Substitutions in a minibinder designed against an LEA-2 domain protein

The target was the late embryogenesis abundant protein LEA-2 subgroup domain-containing protein from Phycisphaerae.

Target sequence: MTTVDVVEVGSTANQVAIRVQLSNPTKVAIRIDTWKYSVRVRNEEVYSGEWVASITIPPESRLLTAIPAVVPLQSQPGPDSPWSVDGSLRYLETTRFSKLLFDLGLNRPSASFTASGAGMGSGGTIPSAG

Starting binder sequence: SNVAEEIIDQAFEFVKTHPQFELRDMLIVPKKEDDGKDYLYLALKLVNKSKDRINIIVVRFLIDENGNTVFSSAKAYPATEGSRLADYV

Predicted structure:
Amino acid sequence: MTTVDVVEVGSTANQVAIRVQLSNPTKVAIRIDTWKYSVRVRNEEVYSGEWVASITIPPESRLLTAIPAVVPLQSQPGPDSPWSVDGSLRYLETTRFSKLLFDLGLNRPSASFTASGAGMGSGGTIPSAG
Amino acid sequence: SNVAEEIIDQAFEFVKTHPQFELRDMLIVPKKEDDGKDYLYLALKLVNKSKDRINIIVVRFLIDENGNTVFSSAKAYPATEGSRLADYV
């Protein structure tokens, strides 16, 4: 099953970066079609968006990537403000059969992701072990 | 034709990775079209068991003598007891 795992959420002056690990455990390459996600601060939605993607995850592989949310600094959470991120992506196996069903709306699988916390750190990069 | 085998293999892999779907039936027949040429007609019946109402998806391919897929379609139908794939083609 294709999965999306949030590994880090950070902020800059004009956006919130949601860093995710995309995992394809199957023997068929997976194409990511669209992302849909929202950001809430104190349970109030401050961003909602849908983006067309063109990312392919090779068979039995993982990819690390980031998706942005445009949230002006004044709308971003303060140090004690609770926030949450919820979203999903739609994907398909890169086969003739799967593409036919996807294009006709008969099967469009999705993977969801979520994260929450209080306050957001500066810097939109994923911490590395160095 | 090897294209028909490829599509069948893709359908088996599809239901393996999408367990709400079940491949229930398959029909492969020679067909002569209006142009007088011979084709291979491939139809697949899938059942989607995860919906509030079980539905049937019939996937169709028409394959020419060179192995090209010249037509493909898929359509969903409400599940009906006793339905045969031939009833949809």
């Amino acid at each position: 099953m294709t999965t999306v795992d949030v590994v880090e959420v950070g902020s800059t002056a004009n956006q919130v970066a949601i860093r995710v690990q995309l995992s394809n455990p199957t023997k068929v390459a997976i194409r990511i079609d669209t992302w849909k996600y929202s950001v809430r601060v104190r349970n109030e939605e401050v961003y909602s968006g849908e983006w067309v993607a063109s990312i392919t995850i090779p068979p039995e592989s993982r990819l690390l990537t980031a998706i942005p949310a445009v949230v002006p600094l004044q709308s971003q959470p303060g140090p004690d403000s609770p926030w949450s991120v919820d979203g999903s992506l739609r994907y398909l196996e890169t086969t003739r059969f799967s593409k036919l069903l996807f294009d006709l709306g008969l099967n469009r699988p999705s993977a969801s992701f979520t994260a929450s916390g209080a306050g957001m750190g500066s810097g939109g990069t994923i911490p590395s072990a160095g | 034709s090897n294209v028909a085998e490829e599509i069948i293999d893709q359908a088996f892999e599809f239901v393996k990775t999408h367990p709400q779907f079940e491949l229930r039936d398959m029909l492969i027949v020679p067909k002569k079209e209006d142009d007088g040429k011979d084709y291979l007609y491939l139809a697949l019946k899938l059942v989607n068991k995860s919906k509030d109402r079980i539905n049937i998806i019939v996937v169709r391919f028409l394959i020419d003598e060179n192995g090209n897929t010249v037509f493909s379609s898929a359509k969903a139908y409400p599940a009906t007891e006793g339905s045969r794939l031939a009833d949809y083609v």

Every structure here was computed, and every verdict on binding came from a predicted interface score rather than a measurement.

The first mutant changed binder alanine 11 to lysine and leucine 46 to isoleucine, and the modelled interface deteriorated. Neither it nor the starting binder docked convincingly, so no contacts could explain the difference. The start remained the working design.

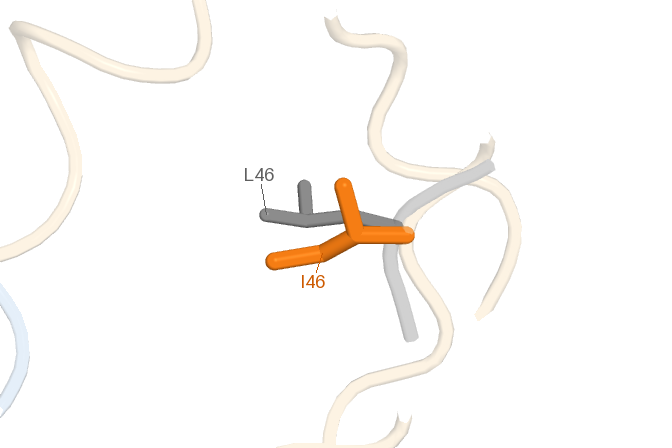
Leucine 46 to isoleucine, with the old binder laid onto the new pose, the old side chain gray and the new orange; target residues, blue in close-ups, are too distant to appear. In every panel, a dashed line is a polar contact in that particular model; the text goes by what most predictions agree on, which may be fewer bonds.

Alanine 11 to threonine, made alone, was inferior by the score. This put a small polar side chain in the binder's first helix, but the placement on the target stayed uncertain, and the substitution was dropped.

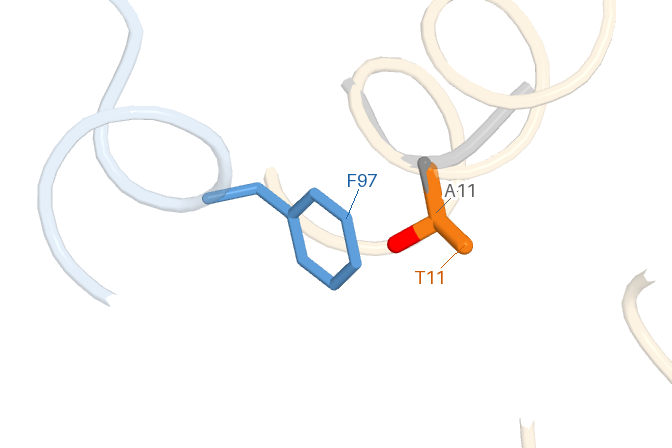
Alanine 11 to threonine, beside target Phe97.

With valine 3 to glutamate and alanine 11 to valine, the modelled interface improved, and this mutant became the working design. A credible pose emerged, in which Glu3 formed a salt bridge with target Arg96 and Val11 packed against target Phe97. Valine resembles threonine in shape but lacks its hydroxyl, and may have suited the aromatic ring better than threonine or charged lysine. Neither substitution could be credited alone.

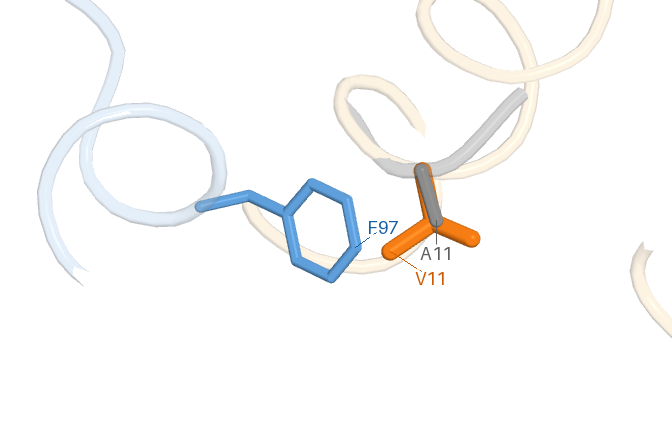
Alanine 11 to valine, beside target Phe97.

Changing phenylalanine 61 to glutamine made the modelled interface deteriorate sharply. From the binder's third strand, Phe61 had rested against target Leu100, whereas the mutant had no reliable pose. A polar amide was probably a poor replacement for a ring that covered a hydrophobic side chain.

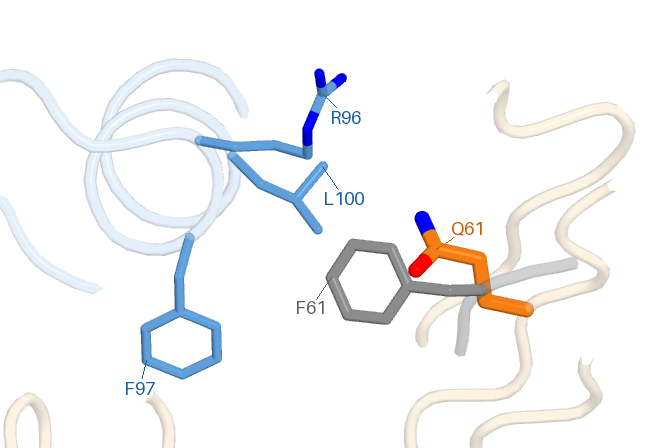
Phenylalanine 61 to glutamine, laid onto the earlier pose, with target Arg96, Phe97 and Leu100.

Lysine 75 to arginine with alanine 76 to valine left the score essentially unchanged. Both original residues, in the fourth strand, had grazed target Leu106. Val76 now packed against it, but Arg75 made no lasting contact and binder Ala74 lost its hold on target Leu100. The gain and losses may have cancelled, and the pair was not kept.

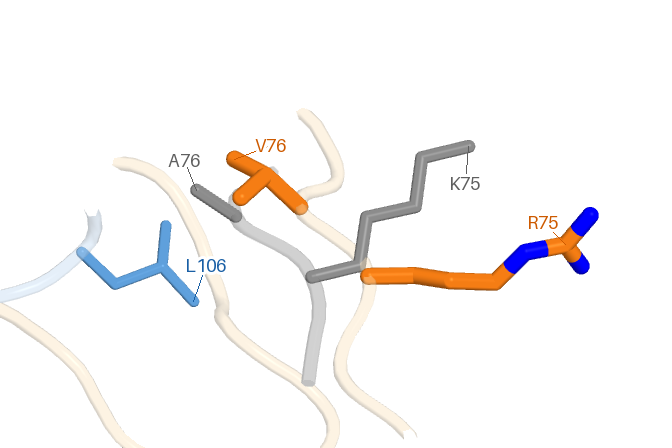
Alanine 76 to valine and lysine 75 to arginine, near target Leu106.

The mutant combining glutamine 10 to lysine and valine 59 to leucine was inferior by the score. Gln10 had lain against target Thr95 and hydrogen-bonded to the backbone of target Phe97, whose side chain met binder Val59. No dependable pose survived. Lysine cannot accept a hydrogen bond as glutamine can, and leucine needs more room than valine, so either could have been responsible.

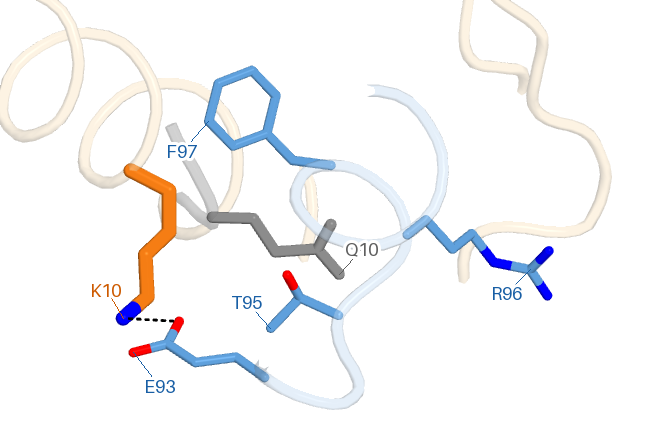
Glutamine 10 to lysine, with target Glu93, Thr95, Arg96 and Phe97.

Proline 30 to lysine improved the modelled interface and joined the working design. Neither residue held a steady contact with the target, although binder Phe61 gained packing against target Phe97. The effect was presumably indirect: proline lacks a backbone NH, and replacing it may have let the first strand settle differently.

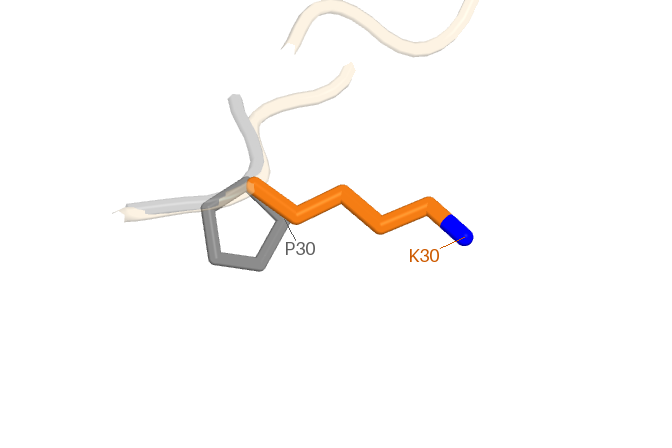
Proline 30 to lysine, with no target residue near enough to draw.

When glutamine 10 to leucine was paired with lysine 75 to tyrosine, the modelled interface deteriorated. Leu10 packed against target Thr95 and Arg96, but glutamine's hydrogen bonds to the backbone of target Arg96 and Phe97 were gone. Tyr75, like lysine, only brushed target Leu106. Elsewhere, binder Thr69 gained a hydrogen bond to target Arg96, while binder Phe61 lost contact with that residue and target Phe97. Losing the amide at position 10 was a plausible cause, though it was not isolated.

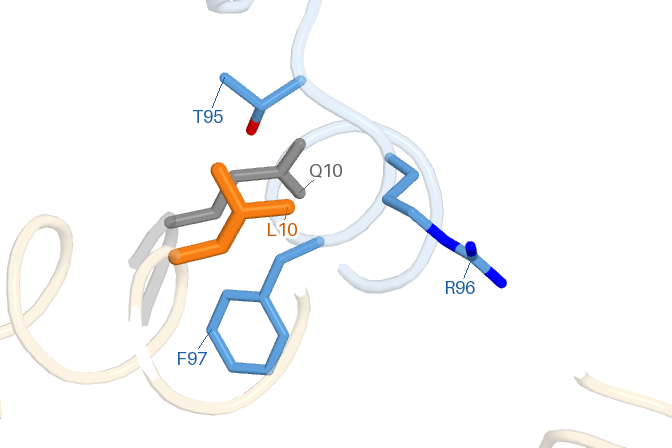
Glutamine 10 to leucine, with target Thr95, Arg96 and Phe97.

Isoleucine 7 to glutamate together with phenylalanine 21 to leucine proved far inferior by the score. Ile7 had packed against target Arg96 and Phe21 against target Asn107, and the mutant could not be placed with confidence. Glutamate might seem a natural partner for arginine, but arginine also has a hydrocarbon stem that isoleucine can cover. Losing either that cover or the ring at position 21 could have mattered.

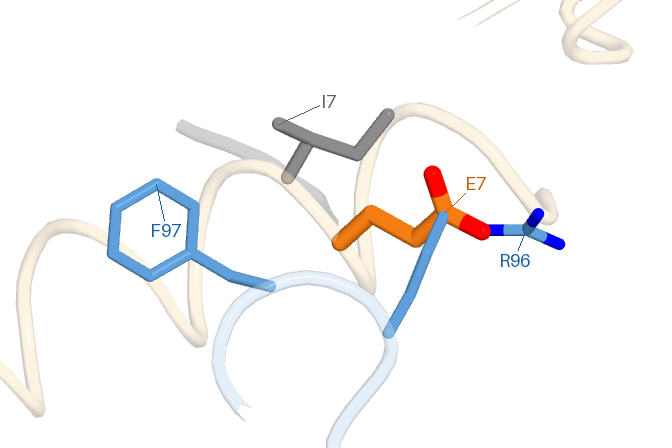
Isoleucine 7 to glutamate, laid onto the earlier pose, with target Arg96 and Phe97.

Glutamine 10 to leucine, this time with lysine 75 to glycine, caused a large deterioration in the modelled interface, and no trustworthy pose remained. Leucine again could not supply the hydrogen bonds of Gln10. Since the tyrosine version had fared less badly, glycine apparently added a cost. Lys75 had scarcely met target Leu106, so that cost may have come from a more flexible fourth strand.

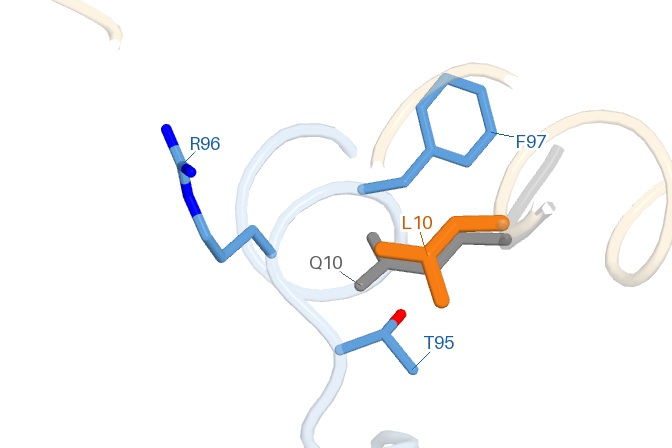
Glutamine 10 to leucine, shown with target Thr95, Arg96 and Phe97.

Glutamate 3 to aspartate made no appreciable difference to the score. The shorter side chain kept the salt bridge to target Arg96, suggesting that charge mattered more than reach. The working design retained glutamate.

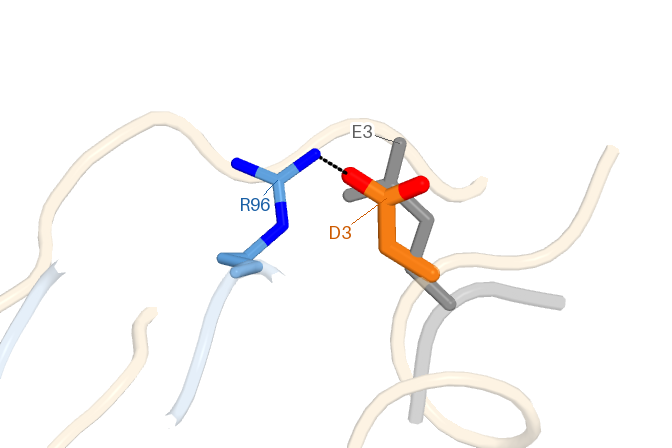
Glutamate 3 to aspartate, beside target Arg96.

A mutant carrying isoleucine 57 to tryptophan and phenylalanine 61 to tyrosine was much inferior by the score. Ile57 had packed against target Leu106, and Phe61 against target Arg96, Phe97 and Leu100. Both substitutions added bulk and a polar group to the third strand, and the pose became unreliable. Crowding or a buried hydroxyl could have explained this.

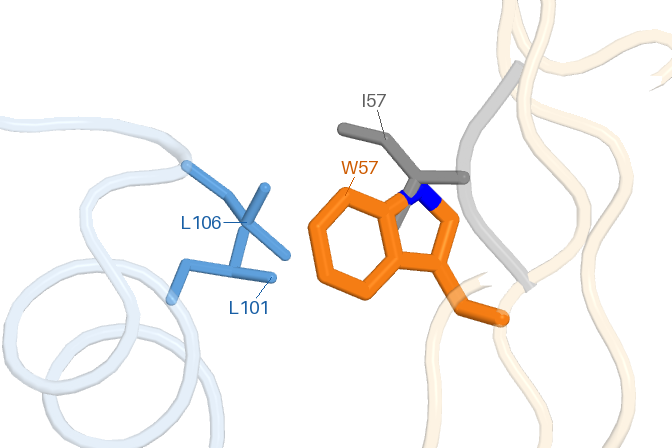
Isoleucine 57 to tryptophan, laid onto the earlier pose, with target Leu101 and Leu106.

On changing isoleucine 57 to valine alone, the modelled interface deteriorated. Where isoleucine had packed against target Leu106, valine only skimmed target Leu101 and Leu106. Being one carbon shorter, it seemed to leave the space between binder and target underfilled.

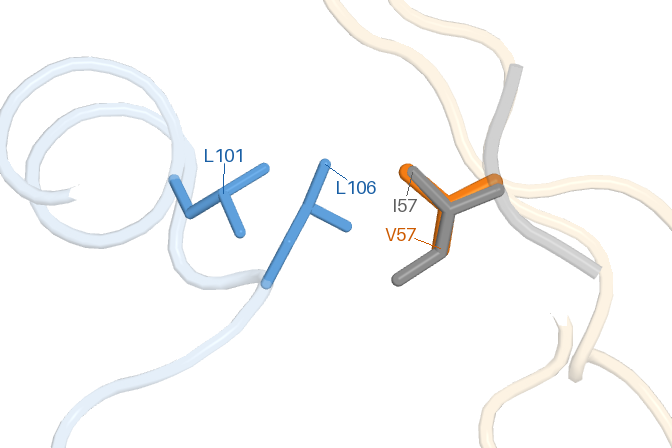
Isoleucine 57 to valine, with target Leu101 and Leu106.

For phenylalanine 21 to isoleucine plus isoleucine 57 to threonine, the modelled interface deteriorated greatly. The original residues had met target Asn107 and Leu106, respectively, and the mutant found no convincing pose. Threonine shares valine's shortness and is also polar, which probably suited a leucine partner poorly. However, this mutant also gave up the ring at position 21, so the blame could not be divided.

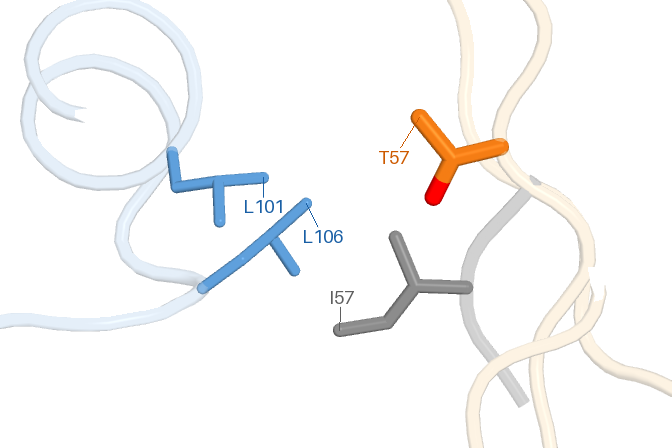
Isoleucine 57 to threonine, laid onto the earlier pose, with target Leu101 and Leu106.

Aspartate 52 to glycine was far superior by the score and entered the working design. Neither residue touched the target steadily, but the pose shifted. Binder Glu6 and Gln10 gained packing against target Arg96, as did binder Asn55 against target Leu106. Binder Leu46 and Val59 left target Phe97, and binder Phe61 left target Arg96. Glycine permits backbone angles that other residues resist and may have helped the binder reseat itself, though the contacts alone did not explain so large a gain.

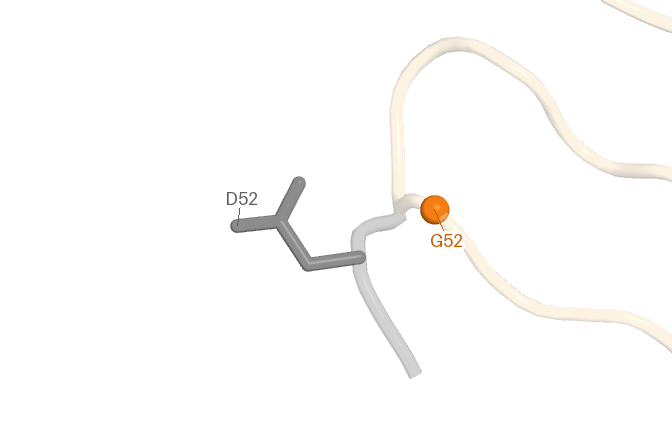
Aspartate 52 to glycine, with no target residue near enough to draw.

Leucine 44 to isoleucine left the modelled interface about level. From the second strand, both isomers packed against target Phe97, so this site appeared to tolerate either branching pattern. Leucine was retained.

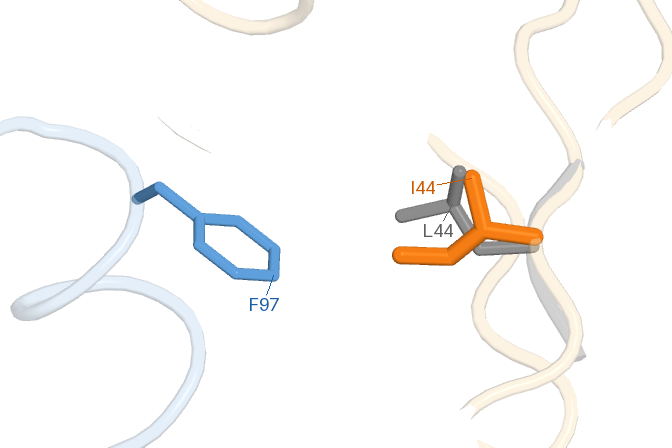
Leucine 44 to isoleucine, beside target Phe97.

The best design overall carried valine 3 to glutamate, alanine 11 to valine, proline 30 to lysine and aspartate 52 to glycine. It was far superior to the start by the score, and its interface was predicted with confidence.

Final binder sequence: SNEAEEIIDQVFEFVKTHPQFELRDMLIVKKKEDDGKDYLYLALKLVNKSKGRINIIVVRFLIDENGNTVFSSAKAYPATEGSRLADYV

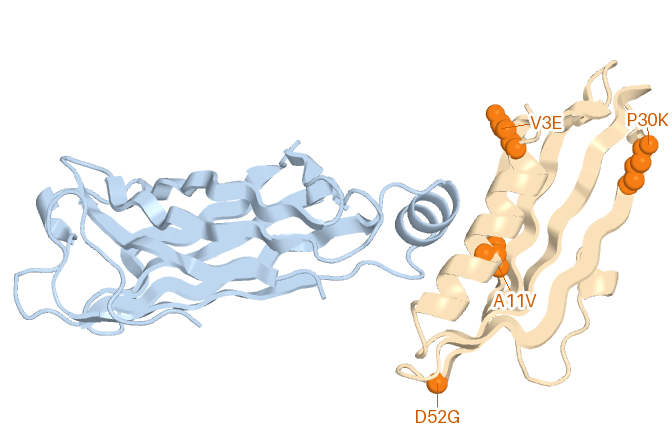
The whole final complex, with the target pale blue, the binder pale orange and side chains that differ from the start as orange spheres.

The predictions favored a binder that engaged the target from Thr95 to Asn107, a largely helical and hydrophobic stretch. Around target Arg96, they favored an acid of either length at binder position 3, with Glu6 and Ile7 packed alongside. Binder Gln10 supplied an amide for the backbone of target Arg96 and Phe97 while resting on target Thr95.

Along the rest of the stretch, they favored mostly nonpolar partners. Binder Val11, Phe14 and leucine or isoleucine at 44 surrounded target Phe97, with Phe14 also reaching target Leu101. Binder Val59 and Ala74 met target Leu100, and binder Ala76 met target Leu104. Binder Asn55, Ile57 and Ala76 covered target Leu106, while binder Phe21 lay against target Asn107. Away from the contacts, lysine at 30 and especially glycine at 52 were preferred.

The predictions argued against shortening binder Ile57, placing threonine at 11, or placing glutamine at 61, although Phe61 was not among the final contacts. Evidence from paired substitutions, and therefore less certain, also discouraged replacing binder Ile7, Gln10 or Phe21, putting a bulky or polar residue at 57, and putting glycine at 75.